Q: Which surface of the target, an HMA domain-containing protein from Cytophagales, does this antibody Fv cover?

Target: MHIGTHALDILVFKTSVHSPSDVVRLEDLLETDDRILRWNVDLEDVDKVLRIVSNTLTAPDVIRLLGAKGFTCEELPD

Starting design: VH: EVQLQESGPSLVKPSQTLSLTCSVTGVIFTNQLYNWIRKFPGNKFEYMGYIDSDGRTYYNPSLKSRISFTRDTSKNQFYLKLNSVTTEDTATYYCAIEKFAIWGAGTTVTVSS VL: DVVMTQSPVSLPVSLGDQASISCRSSQSLFDPGFDILLHWFLQKPGQSPKLLIYKVSNRASGVPDRFSGSGSGTDFTFKISRVEAEDLGVYFCFQLDQNPYTFGGGTKLEIK

In silico complex, binder last:
Amino acid sequence: MHIGTHALDILVFKTSVHSPSDVVRLEDLLETDDRILRWNVDLEDVDKVLRIVSNTLTAPDVIRLLGAKGFTCEELPD
Amino acid sequence: EVQLQESGPSLVKPSQTLSLTCSVTGVIFTNQLYNWIRKFPGNKFEYMGYIDSDGRTYYNPSLKSRISFTRDTSKNQFYLKLNSVTTEDTATYYCAIEKFAIWGAGTTVTVSS
Amino acid sequence: DVVMTQSPVSLPVSLGDQASISCRSSQSLFDPGFDILLHWFLQKPGQSPKLLIYKVSNRASGVPDRFSGSGSGTDFTFKISRVEAEDLGVYFCFQLDQNPYTFGGGTKLEIK
Repeated sequence: MHIGTHALDILVFKTSVHSPSDVVRLEDLLETDDRILRWNVDLEDVDKVLRIVSNTLTAPDVIRLLGAKGFTCEELPD
Repeated sequence: EVQLQESGPSLVKPSQTLSLTCSVTGVIFTNQLYNWIRKFPGNKFEYMGYIDSDGRTYYNPSLKSRISFTRDTSKNQFYLKLNSVTTEDTATYYCAIEKFAIWGAGTTVTVSS
Repeated sequence: DVVMTQSPVSLPVSLGDQASISCRSSQSLFDPGFDILLHWFLQKPGQSPKLLIYKVSNRASGVPDRFSGSGSGTDFTFKISRVEAEDLGVYFCFQLDQNPYTFGGGTKLEIK
């Protein structure tokens, strides 16, 4: 139990990101959104796993954000 | 270019509510966190919290239920209310965006009888 | 809350000197796979804070390369390779790893 008002949850997604141009577009999208504190993408993973830490965004918000730019994005279970 | 300017009273009496406005000029209100920060005498900063473009808020627990943020997107303005002020609320108040890359000029508020 | 402790409180220098400022956090700011959200600001009298270094070591746009930052975990350092008159003021470190975000107590860079 973390009554952890100090640490934010990591949101984790399977994505369609795979090319260098996809990464550039993703970087532009995520770095210009103030609500996203941290992010990374693991292109070595077959699922092209995106990890996001945000003050306010929920998993559905992230899915909408990526979907608006043409990426598929699906929340991964634990 | 994007600029922020804080405005409001420079003097507020104890027990009153402090109301401040952050006015934004230039392009862009979507996908920002609009942060409020204050600086006390003696170079001590305190992060007060934020409001985002969807109206979601975070308030520093140190301010408990005394603080609220609102916004008027049609006027490009973001508002701070701080209830029941004391002399310990005397500070220069700032708003900031772009992950703290852009700050307003600041407005100094003195709480005094 | 994460406490950010700066030293020294005051740093007298001559123009052209190197300057070094330390910032220590009460908790590690390291998260594997993510950037460390530790920034440095300068505030001159009568002005708002100016972002100089973000994410430990990246210079903000327009910031001269005489400014640098480094560190990891709990220990962070800000350096000026050759102090110029325009660099005088109070420097602050700032963590955005955990809410509430917190600032260091400041280091005043002043002429001897």

A: The heavy chain mainly covers the loops at target Asp33 to Ile36 and Asn55 to Thr56. The light chain lies across the strand from Leu37 to Asn40 and reaches Ile10, Arg51 and Val53. Numbering runs sequentially along each chain. All structures and changes in binding here are computed, not measured.

Q: What does heavy Ile97 to Leu do?

A: The isoleucine only grazes target Asp34. The design ranks level with the start. Leucine grazes it too, so the swap probably changes little at the interface.

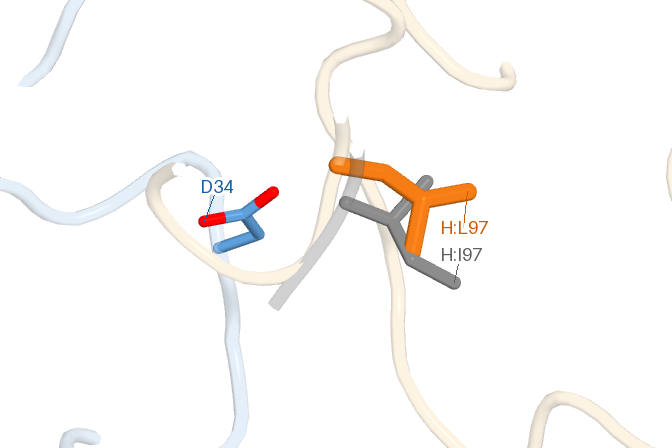
Heavy Ile97 to Leu near target Asp34, with the old side chain gray, the new one orange and the target blue. In every panel, a dashed line is a polar contact in that particular model; the discussion ignores those that don't recur across predictions.

Q: And heavy Arg56 to Lys?

A: The arginine rests on target Thr56, hydrogen bonds to its backbone and forms a salt bridge with Asp61. Predicted affinity is about the same. Lysine, also long and positive, reproduces these interactions.

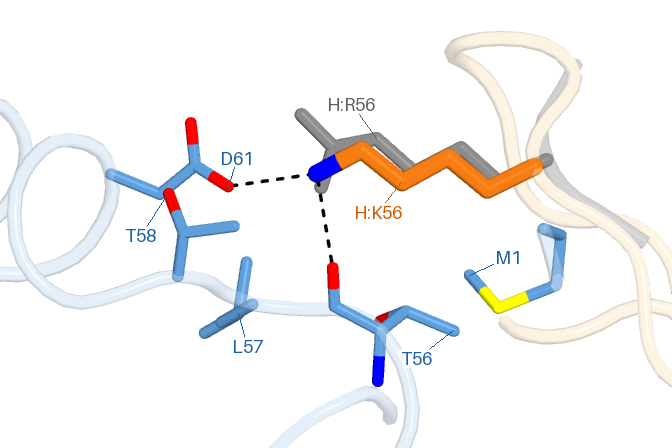
Heavy Arg56 to Lys, with target Thr56, Leu57, Thr58 and Asp61.

Q: What about heavy Asp54 to Glu?

A: The aspartate forms a salt bridge with target Arg35. The ranking hardly moves. Glutamate only brushes Arg35, which suggests that this bridge contributes little.

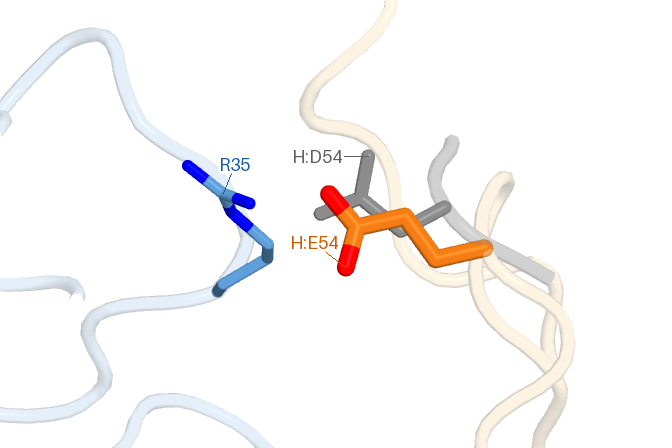
Heavy Asp54 to Glu, with target Arg35.

Q: How does heavy Asp52 to Glu fare?

A: Asp52 sits against target Thr56 and hydrogen bonds to it. This design is predicted to bind worse. Its pose is too uncertain to read, but the longer side chain may overshoot a closely spaced partner.

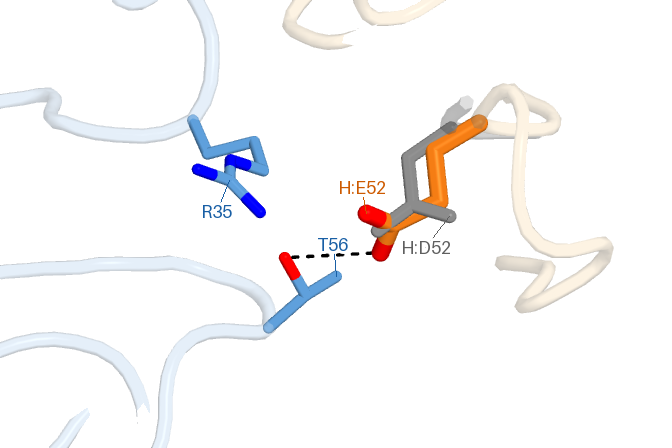
Heavy Asp52 to Glu, with target Arg35 and Thr56.

Q: What happens with light Phe34 to Gly?

A: The ring, in CDR-L1, lies against target Ile10, Arg38, Trp39, Asn40, Arg51 and Val53. Removing it is predicted to diminish binding. No reliable pose emerges, though glycine, lacking a side chain, presumably leaves that broad patch uncovered.

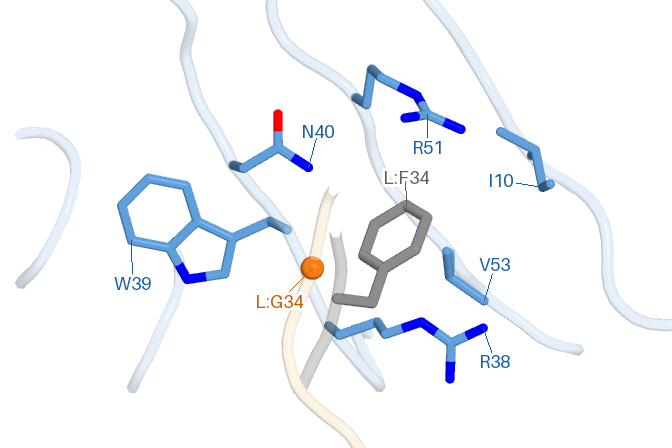
Light Phe34 to Gly, with target Ile10, Arg38, Trp39, Asn40, Arg51 and Val53.

Q: And light Tyr101 to His?

A: The tyrosine hydrogen bonds to target Asn55. Predicted binding is essentially unchanged. Histidine only skims target Leu37 and Asn55, so the hydrogen bond seems dispensable, at least with a polar ring in place.

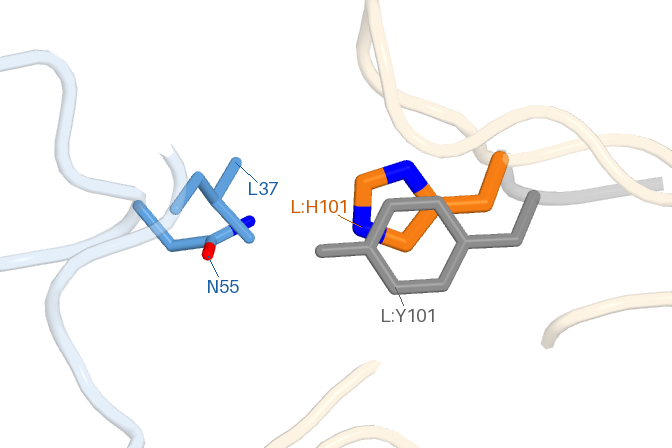
Light Tyr101 to His, with target Leu37 and Asn55.

Q: What of heavy Arg56 to Leu?

A: This is the arginine that engages target Thr56 and Asp61. The design ranks lower, and its pose is uncertain. Leucine offers neither charge nor a side-chain hydrogen bond, which may be why it falls short of lysine.

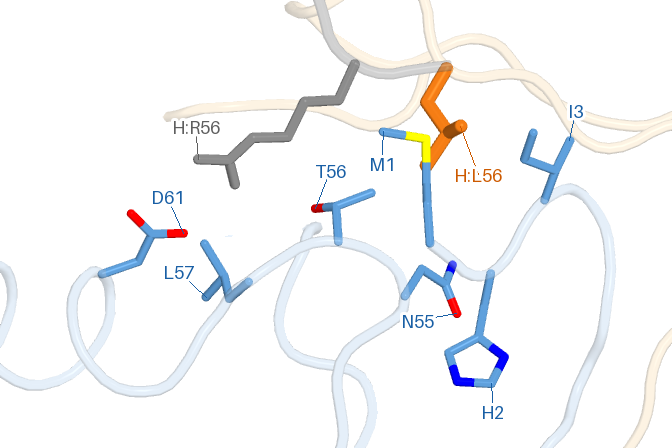
Heavy Arg56 to Leu, with target Asn55, Thr56, Leu57 and Asp61.

Q: Does heavy Ser53 to Asn matter?

A: The serine has no consistent contact with the target. The substitution leaves predicted affinity much as it is. Asparagine finds no lasting partner either, so the starting design remains the best so far.

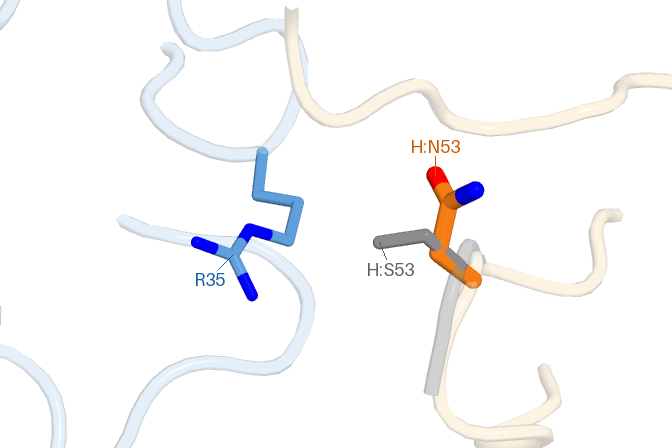
Heavy Ser53 to Asn, with target Arg35.

Q: What does heavy Glu98 to Lys do?

A: Glu98, in CDR-H3, makes a backbone hydrogen bond to target Asp34. The substitution is predicted to boost binding and is carried forward. That bond persists and no salt bridge appears, so the likely benefit is electrostatic: a positive charge replaces a negative one near an acidic residue.

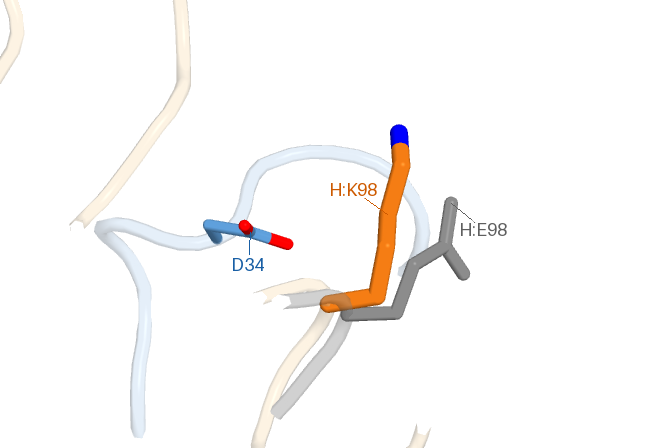
Heavy Glu98 to Lys, with target Asp34.

Q: How about light Tyr101 to Leu?

A: Here the hydrogen bond to target Asn55 is again at stake. Predicted affinity is lower than for the best design so far. Leucine makes no stable target contact. Since histidine is tolerated, ring shape or polarity may matter more than that particular bond.

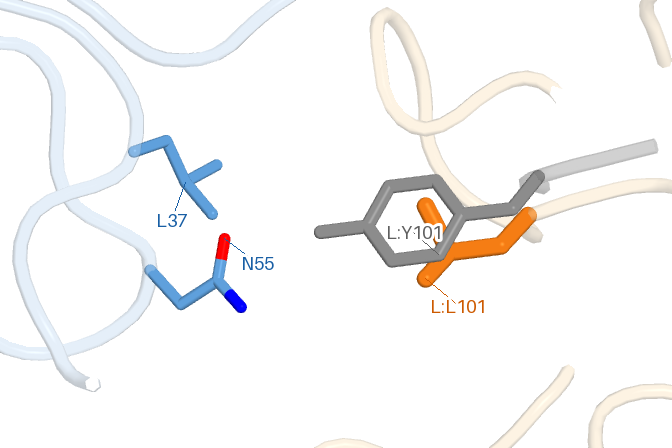
Light Tyr101 to Leu, with target Leu37 and Asn55.

Q: And light Leu37 to Arg?

A: The leucine nestles against the target's Leu37 and Arg38. The design is predicted to bind worse. Arginine keeps those contacts and adds a hydrogen bond to the target Leu37 backbone, but heavy Asn31 loses its hold on target Arg35. A positive charge beside target Arg38 may cost more than the new bond gains.

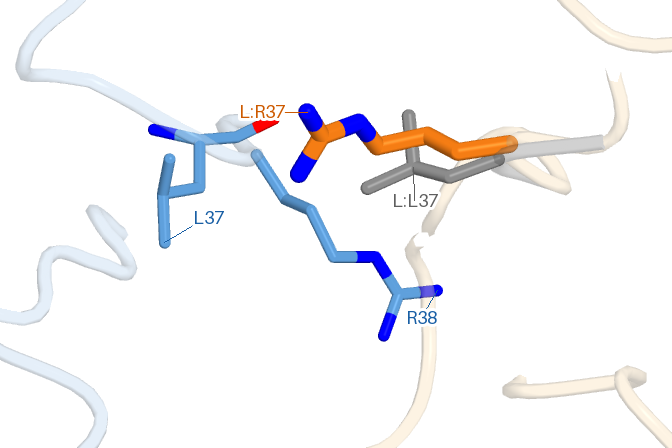
Light Leu37 to Arg, with target Leu37 and Arg38.

Q: What happens with heavy Leu33 to His?

A: This CDR-H1 leucine touches target Asp34 and Asn55. The design ranks lower. Histidine contacts Asp34 and Arg35, but the pose shifts, and the hydrogen bonds from heavy Tyr50 to target Asn55 and heavy Asp52 to target Thr56 disappear. The polar ring probably fits poorly between the target loops.

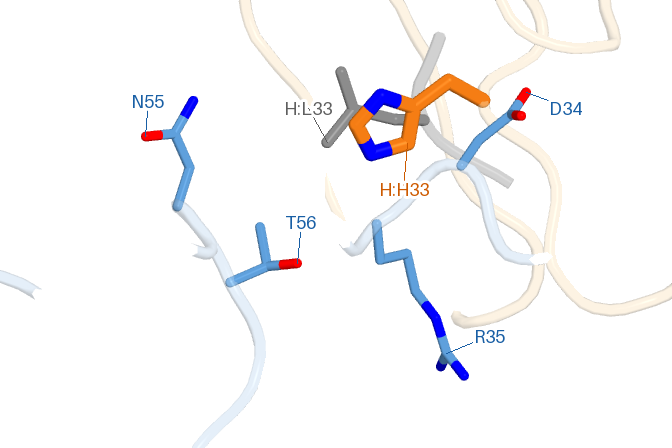
Heavy Leu33 to His, with target Asp34, Arg35, Asn55 and Thr56.

Q: What about heavy Tyr59 to Leu?

A: The tyrosine leans on target Ile3, near the N-terminus. There is no appreciable change in rank. Leucine does not maintain the contact, which therefore looks peripheral.

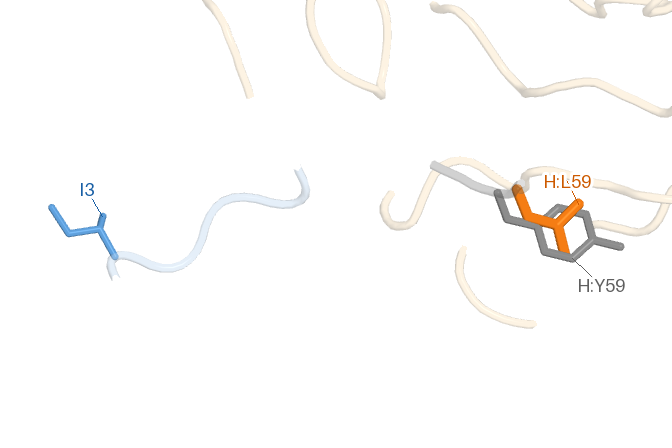
Heavy Tyr59 to Leu, with target Ile3.

Q: How does heavy Gln32 to Lys fare?

A: The glutamine makes only glancing contact with target Asp34 and Arg35. Predicted affinity is higher, making this the best design so far. Lysine's contact is just as light, and heavy Asn31 loses interactions with target Asp33 and Asp34, so contacts do not explain the gain. Longer-range attraction to those aspartates might.

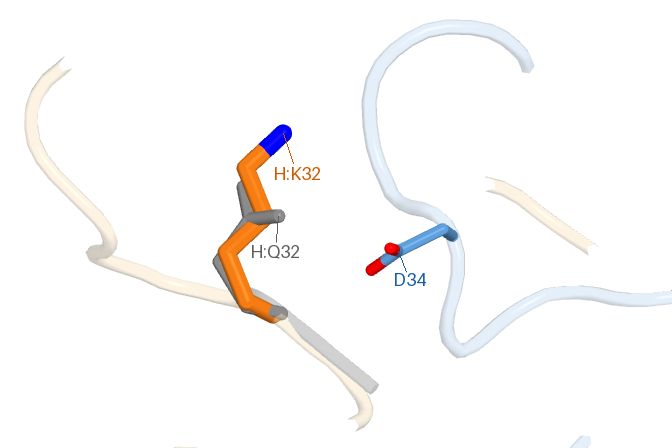
Heavy Gln32 to Lys, with target Asp34.

Q: And heavy Leu33 to Arg?

A: The leucine now rests on target Asp34, Arg35 and Asn55, with a backbone hydrogen bond to Asp34. Arginine is predicted to diminish binding. It gains a hydrogen bond to target Thr56 but leaves Asn55, and heavy Tyr50 loses its bond to the Asn55 backbone. As with histidine, a larger polar side chain seems to unsettle its neighbours.

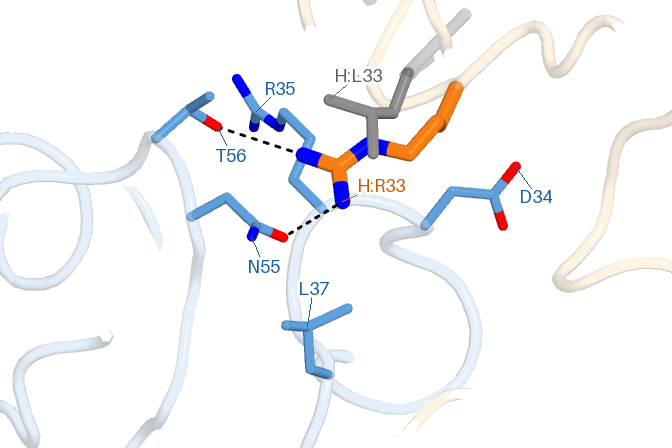
Heavy Leu33 to Arg, with target Asp34, Arg35, Asn55 and Thr56.

Q: What does light Asp31 to Leu do?

A: The aspartate forms a salt bridge with target Arg38. The design ranks higher, and the substitution is kept. Leucine settles against target Ile10 and Arg38. Nonpolar packing probably outweighs the lost bridge, especially as light Asp97 still pairs with Arg38.

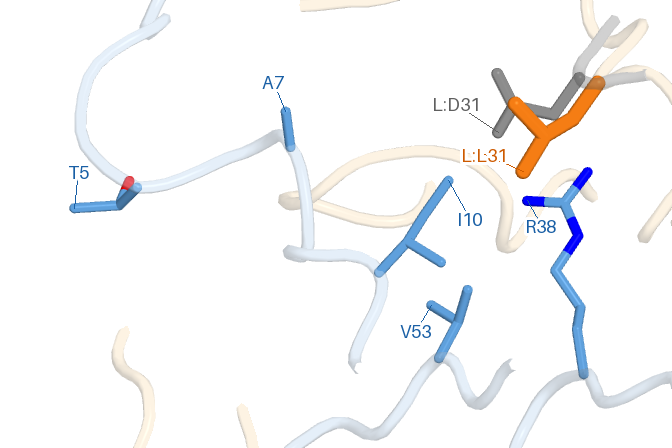
Light Asp31 to Leu, with target Ile10, Arg38 and Val53.

Q: Which design is best overall?

A: The one combining heavy Glu98 to Lys, heavy Gln32 to Lys and light Asp31 to Leu. It ranks far higher than the start, though its predicted interface is only moderately certain. Here heavy Lys32 lies against target Asp33 and Arg35, despite sharing the latter's charge.

Final design: VH: EVQLQESGPSLVKPSQTLSLTCSVTGVIFTNKLYNWIRKFPGNKFEYMGYIDSDGRTYYNPSLKSRISFTRDTSKNQFYLKLNSVTTEDTATYYCAIKKFAIWGAGTTVTVSS VL: DVVMTQSPVSLPVSLGDQASISCRSSQSLFLPGFDILLHWFLQKPGQSPKLLIYKVSNRASGVPDRFSGSGSGTDFTFKISRVEAEDLGVYFCFQLDQNPYTFGGGTKLEIK

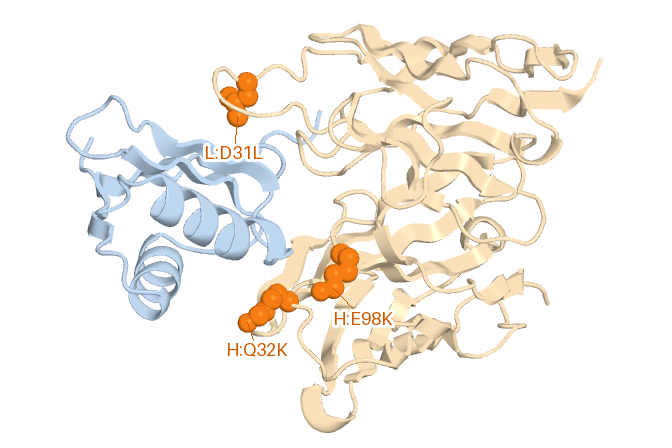
The whole final complex, with the target pale blue, the binder pale orange and the side chains that differ from the start as orange spheres.

Q: What does this target want from a binder?

A: Around target Ile10 and the Arg38 strand, the predictions favor nonpolar cover: phenylalanine at light 34 and leucines at light 31 and 37. Near target Asp33 and Asp34, they favor lysines at heavy 32 and 98. Toward target Asn55, Thr56 and Asp61, they favor leucine at heavy 33, a short aspartate at heavy 52, arginine or lysine at heavy 56, and tyrosine or histidine at light 101.

They disfavor removing the light 34 ring, lengthening heavy 52, or placing leucine at heavy 56 or light 101. They also argue against large polar side chains at heavy 33 and arginine at light 37, even where these offer a new hydrogen bond.